# An antibody Fv against a flavodoxin-like domain

The starting design is an antibody Fv that sits across the loops and neighbouring helices of its target, the flavodoxin-like domain of Bacillus subtilis bifunctional cytochrome P450/NADPH–P450 reductase 2. Every structure and outcome here is computed, and none comes from an assay.

Target sequence: LLVLFGSNLGTAEGIAGELAAQGRQMGFTAETAPLDDYIGKLPEEGAVVIVTASYNGAPPDNAAGFVEWLKELEEGQLKGVSYAVFGCGNRSWASTYQRIPRLIDDMMKAKGASRLTAIGEGDAADDFESHRESWENRFW

Starting design: VH: QVQLVQSGAEVKKPGSSVKVSCKASGYSSTYAIFSWVRQAPGQGLEWIGGIVAILGRTNYNAKFQGRVTITVDKSTTTAYMELSSLRSEDTAVYFCARVFSEDDHISIDVWGQGTTVTVSS VL: DIQMTQSPSSLSASVGDRVTITCKASQSINDGLAWYQQKPGKAPKFLIYASSNLKSGVPDRFSGSGSGTDFTLTISSLQPEDFATYFCQQLQGIWWTFGQGTKLEIK

A model of the two together, with the target as the first chain:
């Protein structure tokens, strides 16, 4: 289990850490890292979980290179990668709400990766914890 | 929905320490950044520092680095700010503030009621 | 570190007046600026986020504009309840910096 995060403020990073800890309690080998640490290195063994957000419509600072790398991949280059995405956002910013998490989820699929569950979208304008718990239940 | 309730007023002597508490209520406080801001009488707002609750990561204004410690107790959802080596110029109202963490922009949506700290001989 | 400079530091105006308060950042903060209102003895009240977006419940006589380093808060027609001190705040990450404040007084 590899839990990758894109986070300027620490929320997505903290969630990634908690998910990795849950995985270890269930008997998985689990690690966390910024998305930019895994440009060109996505494993085909185990699940890749991506926890990220948008920053004013753009990727977080530690995910920008990953997003650019993902855009440049040819179709099928992620064959064998299993992934799931959870996005942090706030509907009060409607024009940018979940832009980058959705972009990553769509591009991973388009480049050949297998989606393990539908994208989770935590909404800070609503009950974010409930949104996270619902997605986690589906993922596990 | 979220309320921040701070500990009561303090009168302190120079050279001592003060620890102000800020108890949060509300379902989403775990994902918050708790920030501390002070206001001396007749003066503006001065940021002291903050803590990202889920990580325990702190950031401090350089002016206070070495004198301030900000912590959070996640089990009670209570943030603390401790300021040491107090001086008369530390006399101020100390506010805690919550930012609900959203990676697009930070906005302060809840302030505590303030805690008056008076430093006098 | 980013410094925020407000002007003027105080302002006298009459009910019905249009007033403009400015805030200048020492380096670009894009649109990461907020405006607050504070009345004596009270915690600050949030007015505007991301330079120009009004918080829900804030009267539309308040508006914000600007990006980069130069920002403005405008009150189009002052009301008696608008006499207060106004602060700008830089919002890049958790590195918060406030302007020194602008006291708006009744003439």
């Amino acid at each position: 289990l590899l839990v990758l995060f894109g986070s300027n403020l620490g929320t997505a990073e903290g969630i990634a850490g908690e998910l990795a800890a849950q995985g270890r309690q269930m008997g998985f080998t689990a690690e966390t890292a910024p998305l930019d640490d895994y440009i060109g290195k996505l494993p085909e063994e185990g699940a890749v979980v991506i926890v990220t957000a948008s920053y004013n419509g753009a990727p977080p600072d530690n995910a920008a290179g990953f997003v650019e790398w993902l855009k440049e991949l040819e179709e099928g280059q992620l064959k064998g990668v299993s992934y799931a995405v959870f996005g942090c956002g706030n509907r009060s910013w409607a024009s940018t709400y979940q832009r980058i998490p959705r972009l990553i989820d769509d591009m991973m699929k388009a480049k050949g990766a297998s989606r393990l569950t539908a994208i989770g979208e935590g909404d800070a304008a609503d009950d974010f914890e409930s949104h996270r718990e619902s997605w986690e239940n589906r993922f596990w | 929905q979220v309320q921040l309730v701070q500990s009561g007023a303090e009168v302190k002597k120079p050279g001592s320490s003060v620890k102000v508490s800020c108890k949060a209520s509300g379902y989403s406080s775990t994902y918050a950044i708790f920030s501390w801001v002070r206001q001396a009488p007749g003066q503006g707002l001065e940021w002291i520092g903050g803590i990202v609750a889920i990580l325990g990561r702190t950031n401090y204004n350089a002016k206070f680095q070495g004198r301030v410690t900000i912590t959070v107790d996640k089990s009670t959802t209570t943030a603390y700010m401790e300021l040491s080596s107090l001086r008369s110029e530390d006399t101020a109202v100390y506010f805690c503030a919550r930012v609900f963490s959203e990676d697009d922009h930070i906005s302060i949506d809840v302030w505590g009621q303030g805690t008056t700290v008076t430093v006098s001989s | 570190d980013i410094q925020m400079t407000q002007s003027p530091s105080s302002l006298s105006a009459s009910v019905g007046d249009r007033v403009t308060i400015t805030c200048k950042a020492s380096q670009s903060i894009n649109d990461g600026l907020a405006w607050y209102q504070q009345k004596p003895g009270k915690a600050p009240k949030f007015l505007i986020y991301a330079s120009s977006n009004l918080k829900s419940g804030v009267p539309d006589r308040f508006s914000g504009s600007g990006s980069g380093t130069d920002f403005t808060l405008t009150i189009s027609s002052l009301q008696p309840e608008d006499f207060a001190t106004y602060f700008c705040q830089q919002l890049q990450g958790i590195w918060w910096t406030f302007g020194q404040g602008t006291k708006l007084e009744i003439k």

Binder residues carry H: or L: for the heavy or light chain, and unprefixed residues are the target's. Numbering is sequential along each chain.

The heavy chain makes most of the contacts. In CDR-H1, H:Tyr31 lies against Thr11, Ile15 and Phe128 and hydrogen-bonds to Glu129 and Arg132. CDR-H2 covers Gly10 and Gly14, with H:Arg57 pairing with Glu13. CDR-H3 reaches Leu9, Asn56, Trp93 and Ala124, and L:Tyr49 also touches Trp93. Each new design is made from, and compared with, the best so far, called the working design.

## The helical face and the Trp93 loop

The first design combines H:T30R, H:I54L and H:F100L. In a word, the prediction is better, though slightly. H:Thr30 has no lasting contact, whereas arginine forms salt bridges with Glu18 and Glu129, which may outweigh its closeness to the positive Arg132. H:Leu54 keeps Gly14 and Ile15 but leaves Glu18, and H:Leu100 keeps Ala124 but leaves Phe128. This becomes the working design.

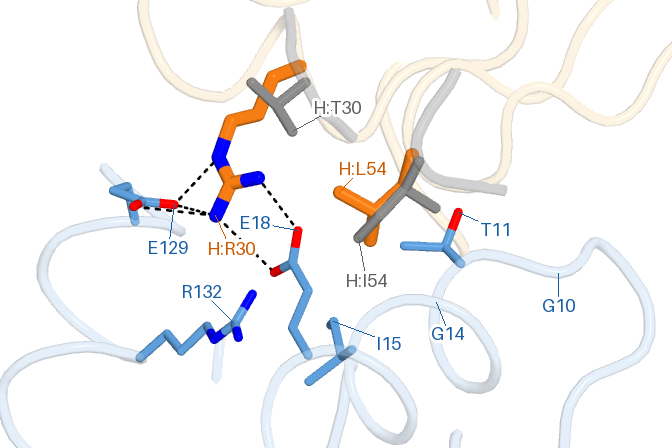
H:I54L and H:T30R near Ile15, Glu18 and Glu129, with old side chains gray, new ones orange and target residues blue. The close-ups each come from a single predicted structure, whose polar contacts are dashed; the text counts only contacts that most of the models share.

With H:S29F, H:D104I, L:G32F and L:L91T, the modelled complex probably weakens. H:Asp104 hydrogen-bonds to Thr96 and the backbone from Tyr55 to Gly57, while isoleucine keeps only a contact with Trp93. L:Phe32 gains Asn56, perhaps too little compensation, as L:Thr91 only grazes the target and H:Phe29 stays clear. The mutations are dropped.

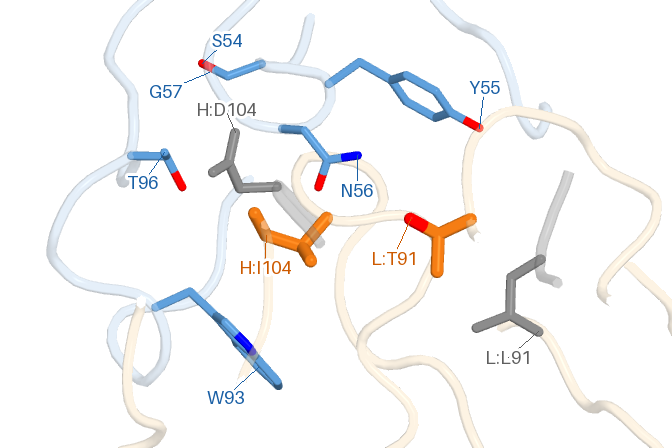
H:D104I and L:L91T beside Tyr55, Asn56, Trp93 and Thr96.

Together, H:L54Q, H:L55N and H:E102S sharply decrease predicted affinity and are discarded. No reliable placement emerges, so only the old contacts offer clues. The leucines cover the surface around Gly14, and H:Glu102 hydrogen-bonds to Ser7, Tyr55 and the backbone of Asn8, Leu9, Thr11 and Ala12. Serine is plausibly too short to do the same.

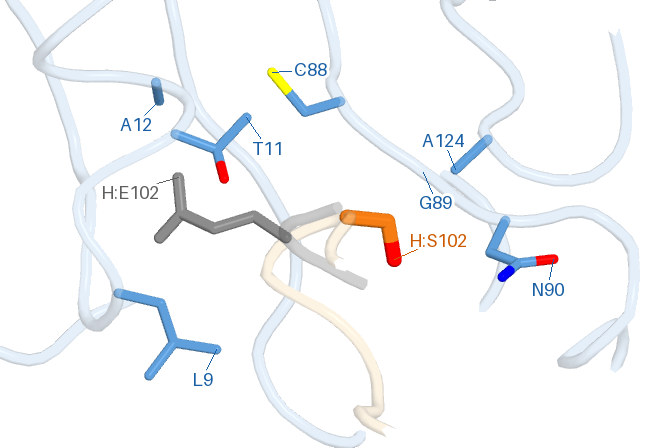
H:E102S with Leu9, Thr11, Ala12 and Asn90.

A design carrying H:I33T, H:D104I, L:L91T and L:Q92R is predicted to bind about as strongly as the working design. L:Arg92 makes a salt bridge with Asp61 where glutamine has no partner. That gain may be offset by losing the H:Asp104 hydrogen bonds and by the looser fit of H:Thr33 against Leu9. The working design stands.

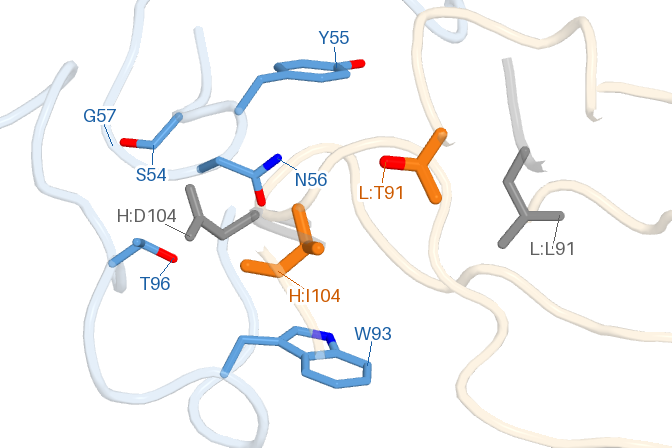
H:D104I and L:L91T near Ser54, Asn56 and Trp93.

For H:I33T, H:S101Q, H:D104I and H:H105G, the one-word prediction is neutral. H:Gln101 rests against Ala124 and Phe128, which serine only brushes. Meanwhile H:Thr33 loosens on Leu9, H:Ile104 gives up the aspartate's hydrogen bonds, and H:Gly105 loses the histidine's packing with Asn56 and Trp93. Gains and losses seem to cancel, and nothing is carried forward.

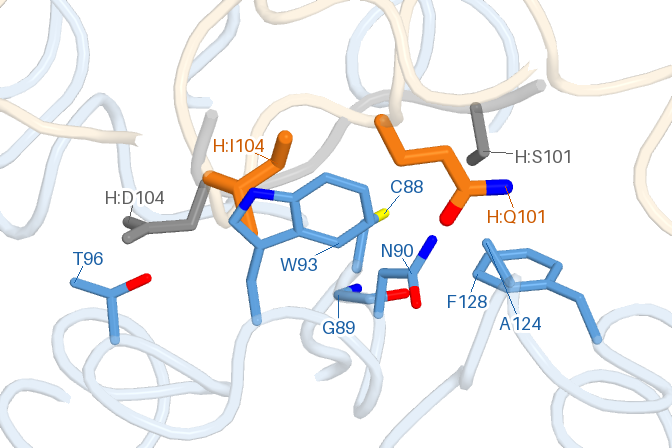
H:D104I and H:S101Q with Trp93, Ala124 and Phe128.

## Around Leu9, Tyr55 and Asp61

Owing to H:V52N, H:H105G, L:G32F and L:Q92R, the modelled complex strengthens slightly. H:Asn52 keeps valine's contact with Gly10 and adds hydrogen bonds to Thr11 and the Leu9 backbone. Two previously idle positions engage, L:Phe32 against Tyr55 and Asn56, and L:Arg92 with Asp61. These additions apparently outweigh the lost histidine packing, and all four mutations enter the working design.

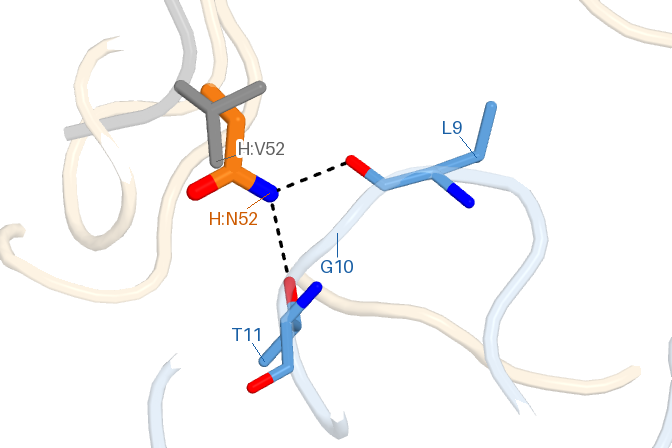
H:V52N beside Leu9, Gly10 and Thr11.

Introducing H:S28N, H:I33T, H:D104I and L:D31N leaves predicted affinity about the same. H:Asn28 bonds to the backbone of Ala124, Asp126 and Phe128, where serine reaches only Phe128, but L:Asn31 loses the aspartate's hydrogen bond to Asn56. H:Thr33 still meets Leu9, and H:Ile104 trades Thr96 for a backbone bond with Ser54. None is kept.

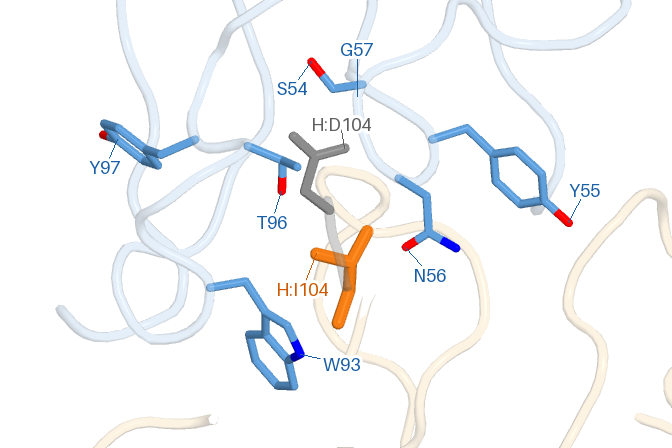
H:D104I among Ser54, Asn56, Trp93 and Thr96.

The design with H:S101G, H:D104I, L:L91T and L:W96L is expected to bind more strongly than the working design, and replaces it. The mutated residues' own contacts do not explain this: H:Gly101 and L:Thr91 only skim the target, H:Ile104 loses Thr96, and L:Leu96 loses Leu9. Nearby, however, H:Glu102 gains hydrogen bonds to the backbone of Asn8 and Ala12, and H:Asp103 pairs backbone to backbone with Asn56. CDR-H3 may be settling into a better position.

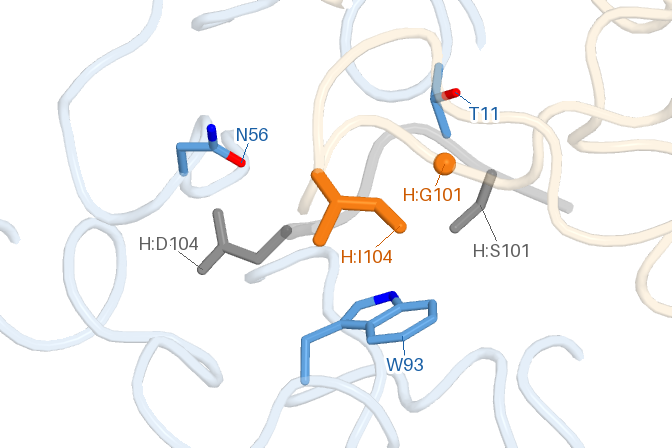
H:D104I and H:S101G near Thr11, Asn56 and Trp93, with the old binder laid onto the new pose.

Summed up in a word, the prediction for H:I108L, L:R92N and L:G93T is worse. Neutral, shorter L:Asn92 loses the salt bridge to Asp61, the likeliest cause. L:Thr93 keeps glycine's backbone bond to Tyr55, and neither residue at H:108 engages the target. The working design is unchanged.

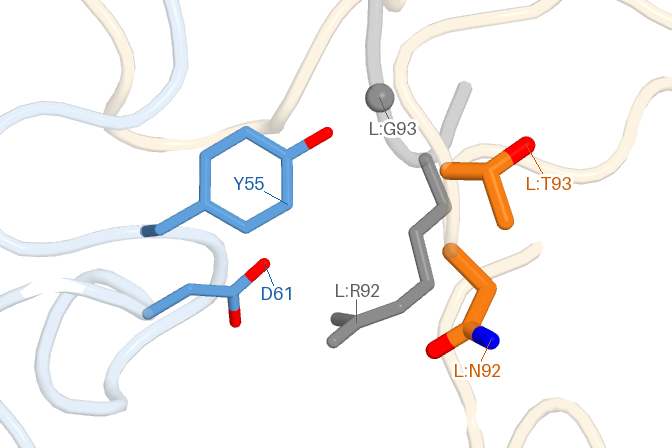
L:G93T and L:R92N beside Tyr55 and Asp61.

## From Glu18 to the Gly89 and Ala124 loops

With H:Y31R, H:L54N, H:L100I and L:Y49V, the predicted complex weakens greatly, and the set is dropped. H:Arg31 gains salt bridges to Glu18 and Glu129 but loses tyrosine's contacts with Thr11 and Phe128 and brings another positive charge near Arg132. H:Asn54 exchanges Gly14 for a hydrogen bond to Glu18, H:Ile100 withdraws from Ala124, and L:Val49 still touches Trp93. New polar contacts seem a poor substitute for the lost packing.

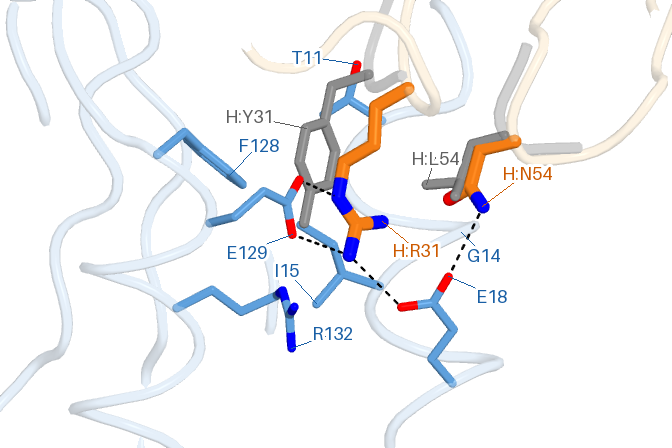
H:Y31R and H:L54N with Ile15, Glu18, Glu129 and Arg132.

The mutations H:S29T, H:I104S, L:D31N and L:R92N decrease computed affinity. H:Ser104 stays against Trp93 and adds a hydrogen bond to it, while H:Thr29 makes no contact. The light chain loses both its Asn56 hydrogen bond and its Asp61 salt bridge, which probably matters more. The working design stays.

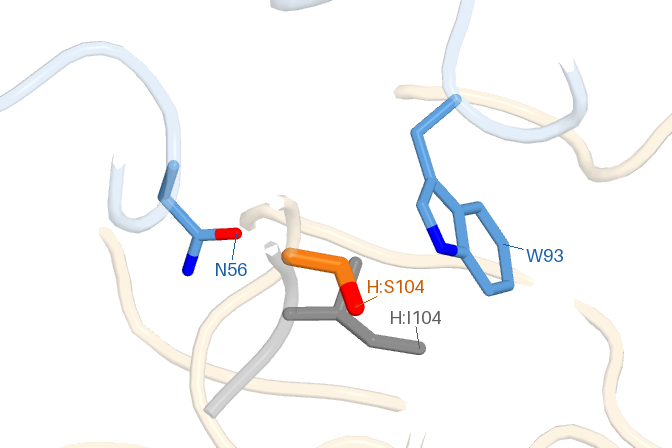
H:I104S next to Asn56 and Trp93.

A design with H:D103F, H:I104Y and H:I106L is predicted to bind more weakly and is set aside. H:Phe103 spreads over Cys88, Gly89, Asn90, Ala124 and Phe128, H:Tyr104 adds bonds to the Asn90 and Trp93 backbone, and H:Leu106 keeps Leu9. Yet the H:Asp103 hydrogen bonds to Asn56 and Asn90 disappear. Two bulky rings may displace the loop even while touching more of the target.

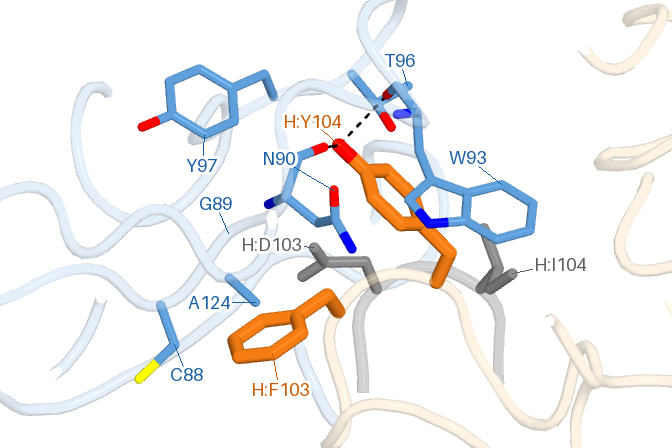
H:D103F and H:I104Y near Gly89, Asn90, Trp93 and Ala124.

For H:G101M alone, the predicted verdict is better, by a slight margin. Glycine hardly reaches the target, whereas methionine contacts Thr11, Gly89, Asn90, Ala124 and Phe128. Its flexible, nonpolar side chain appears to fill the space between them without costing contacts elsewhere. Here the gain belongs to a single mutation, which joins the working design.

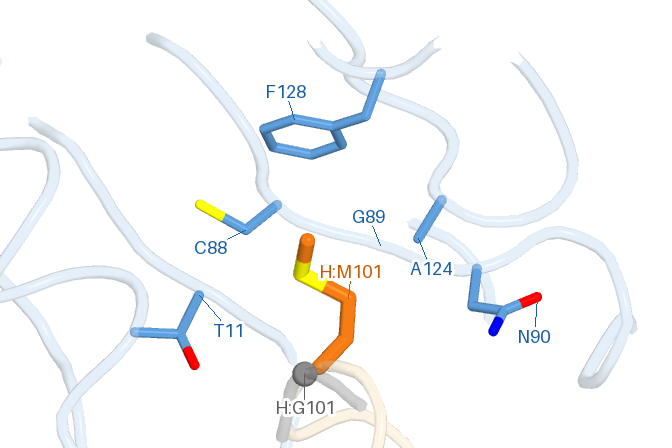
H:G101M among Thr11, Gly89, Asn90, Ala124 and Phe128.

Owing to H:S29T, H:F34I, H:M101L and L:R92Y, the modelled complex weakens. Branched H:Leu101 misses methionine's contacts with Thr11 and Asn90, and L:Tyr92 offers Asp61 a hydrogen bond in place of a salt bridge. Either could explain the result, although H:Thr29 and H:Ile34, both off the target, might act indirectly. None is retained.

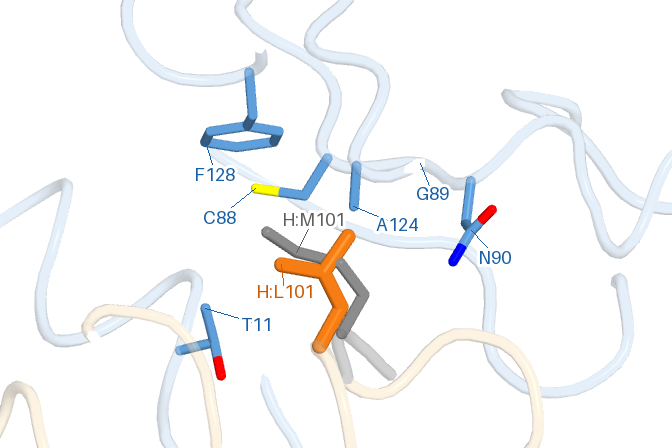
H:M101L with Thr11, Gly89, Asn90 and Phe128.

Combining H:V99G, H:I104S, H:I106T and L:D31N lowers expected affinity. H:Gly99 loses valine's faint contact with Leu9, and H:Thr106 presents that leucine with a smaller, more polar partner. H:Ser104 gains a hydrogen bond to Asn56 as L:Asn31 loses one. Thinner nonpolar cover on Leu9 may contribute, and the working design stands.

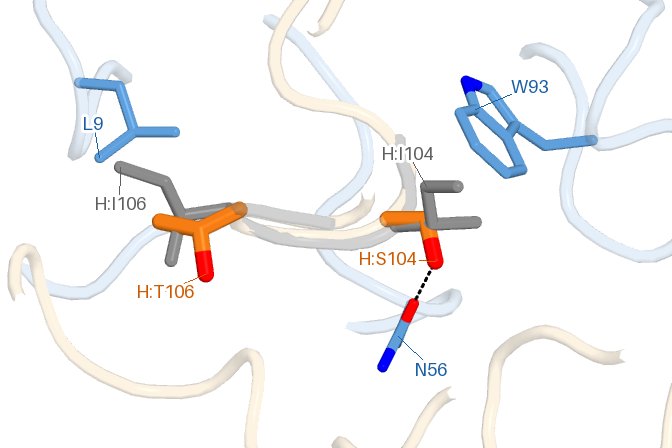
H:I104S and H:I106T beside Leu9, Asn56 and Trp93.

## The Ser7 to Gly14 segment and its neighbours

The design with H:L55R, H:R57K and L:Y49L is predicted to bind far more weakly and is discarded. H:Arg55 keeps leucine's contacts and takes over the Glu13 salt bridge, while H:Lys57 disengages. L:Leu49 still meets Trp93, though without an aromatic ring. Elsewhere H:Tyr31 loses Thr11 and H:Leu100 loses Ala124, but the contacts do not fully explain so large a drop.

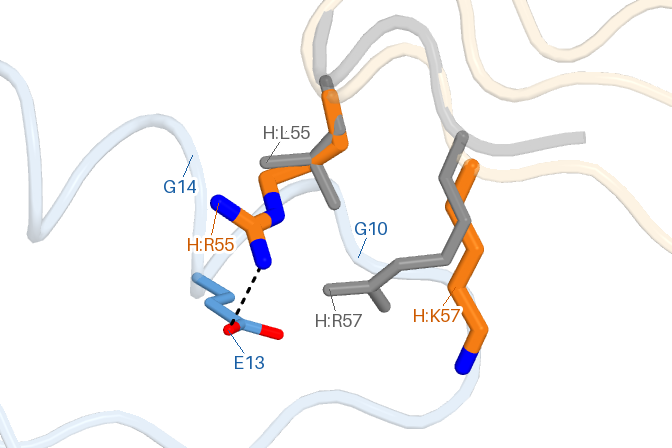
H:L55R and H:R57K near Gly10, Glu13 and Gly14.

In brief, the prediction for H:M101S, H:G105P and L:R92G is much worse. H:Ser101 retains only Asn90 of methionine's partners, and L:Gly92 loses Tyr55 and Asp61. H:Pro105 rests on Tyr55 but may constrain the loop, since H:Glu102 also loses its bonds to the Asn8 and Leu9 backbone. These mutations are dropped.

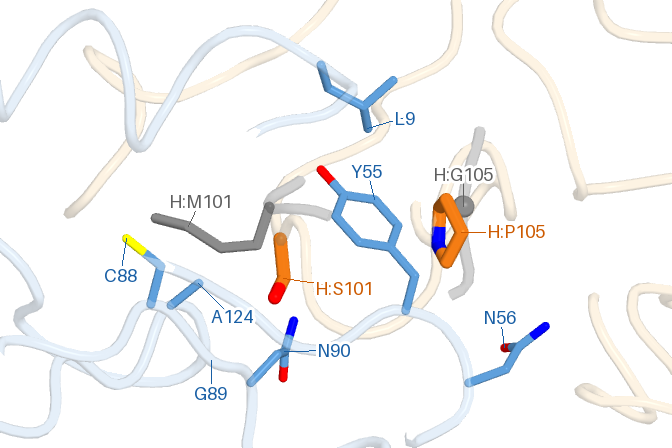
H:M101S and H:G105P with Leu9, Tyr55, Asn90 and Ala124.

With H:M101E, H:I104S, H:I108L and L:D31N, the computed complex weakens. H:Glu101 leaves Ala124 and Phe128 to hydrogen-bond with Ser7 and the nearby backbone, the site H:Glu102 uses in the working design. It may thus compete with its neighbour while vacating methionine's space. H:Ser104 adds bonds to Asn56 and Trp93, while L:Asn31 loses its own to Asn56. Nothing is carried forward.

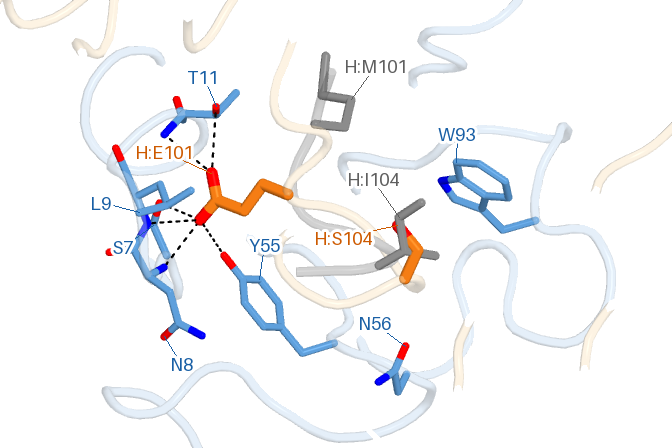
H:M101E and H:I104S near Ser7, Thr11, Asn56 and Trp93.

Together, H:N52Y, H:L55H and H:R57A greatly decrease predicted affinity and are not kept. The binder cannot be placed with confidence, so its new contacts are unknown. The mutations remove the side chains that bond to the Leu9 backbone, cover Gly10 and Gly14, and pair with Glu13. Rings may also fit poorly so close to the target's backbone.

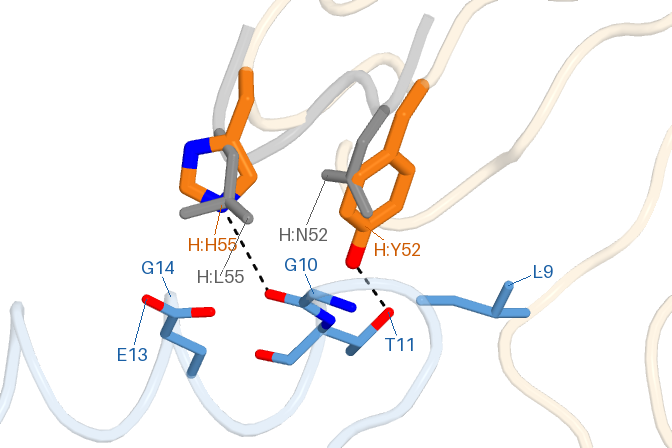
H:N52Y and H:L55H with Leu9, Gly10, Glu13 and Gly14.

## The whole interface

The best design overall is the one formed by adding H:G101M. Relative to the start, it carries H:T30R, H:V52N, H:I54L, H:F100L, H:S101M, H:D104I, H:H105G, L:G32F, L:L91T, L:Q92R and L:W96L. It is predicted to bind far better than the starting design, with moderate confidence in the modelled interface.

Its sequence: VH: QVQLVQSGAEVKKPGSSVKVSCKASGYSSRYAIFSWVRQAPGQGLEWIGGINALLGRTNYNAKFQGRVTITVDKSTTTAYMELSSLRSEDTAVYFCARVLMEDIGISIDVWGQGTTVTVSS VL: DIQMTQSPSSLSASVGDRVTITCKASQSINDFLAWYQQKPGKAPKFLIYASSNLKSGVPDRFSGSGSGTDFTLTISSLQPEDFATYFCQQTRGIWLTFGQGTKLEIK

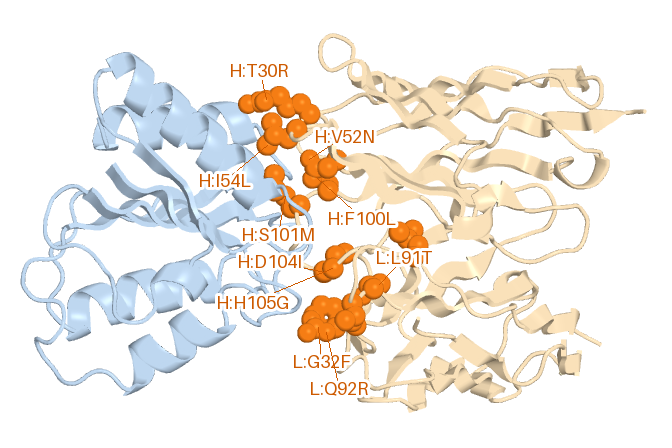
The whole final complex, with the target pale blue, the binder pale orange and side chains that differ from the start as orange spheres.

The predictions favor a CDR-H3 with a long, flexible, nonpolar side chain at H:101, between Thr11 and Phe128. Beside it, H:Glu102 bonds to the Ser7 to Ala12 segment and H:Asp103 links Asn56 with Asn90. On the helical face, they favor aromatic H:Tyr31, leucines at H:54 and H:55, a small polar residue at H:52, and arginines at H:30 and H:57 facing the target's glutamates. In the light chain, they favor L:Arg92 for Asp61, L:Asp31 and L:Phe32 at Asn56, and L:Tyr49 against Trp93.

Only H:G101M is tested alone, so the other preferences are inferred from groups of mutations. Every design replacing H:Leu55, H:Arg57 or L:Tyr49 fares far worse, and every design giving up L:Arg92 loses ground. The predictions also argue against paired bulky rings at H:103 and H:104, proline at H:105, a second glutamate at H:101, and trading the packing on the helical face for extra polar contacts.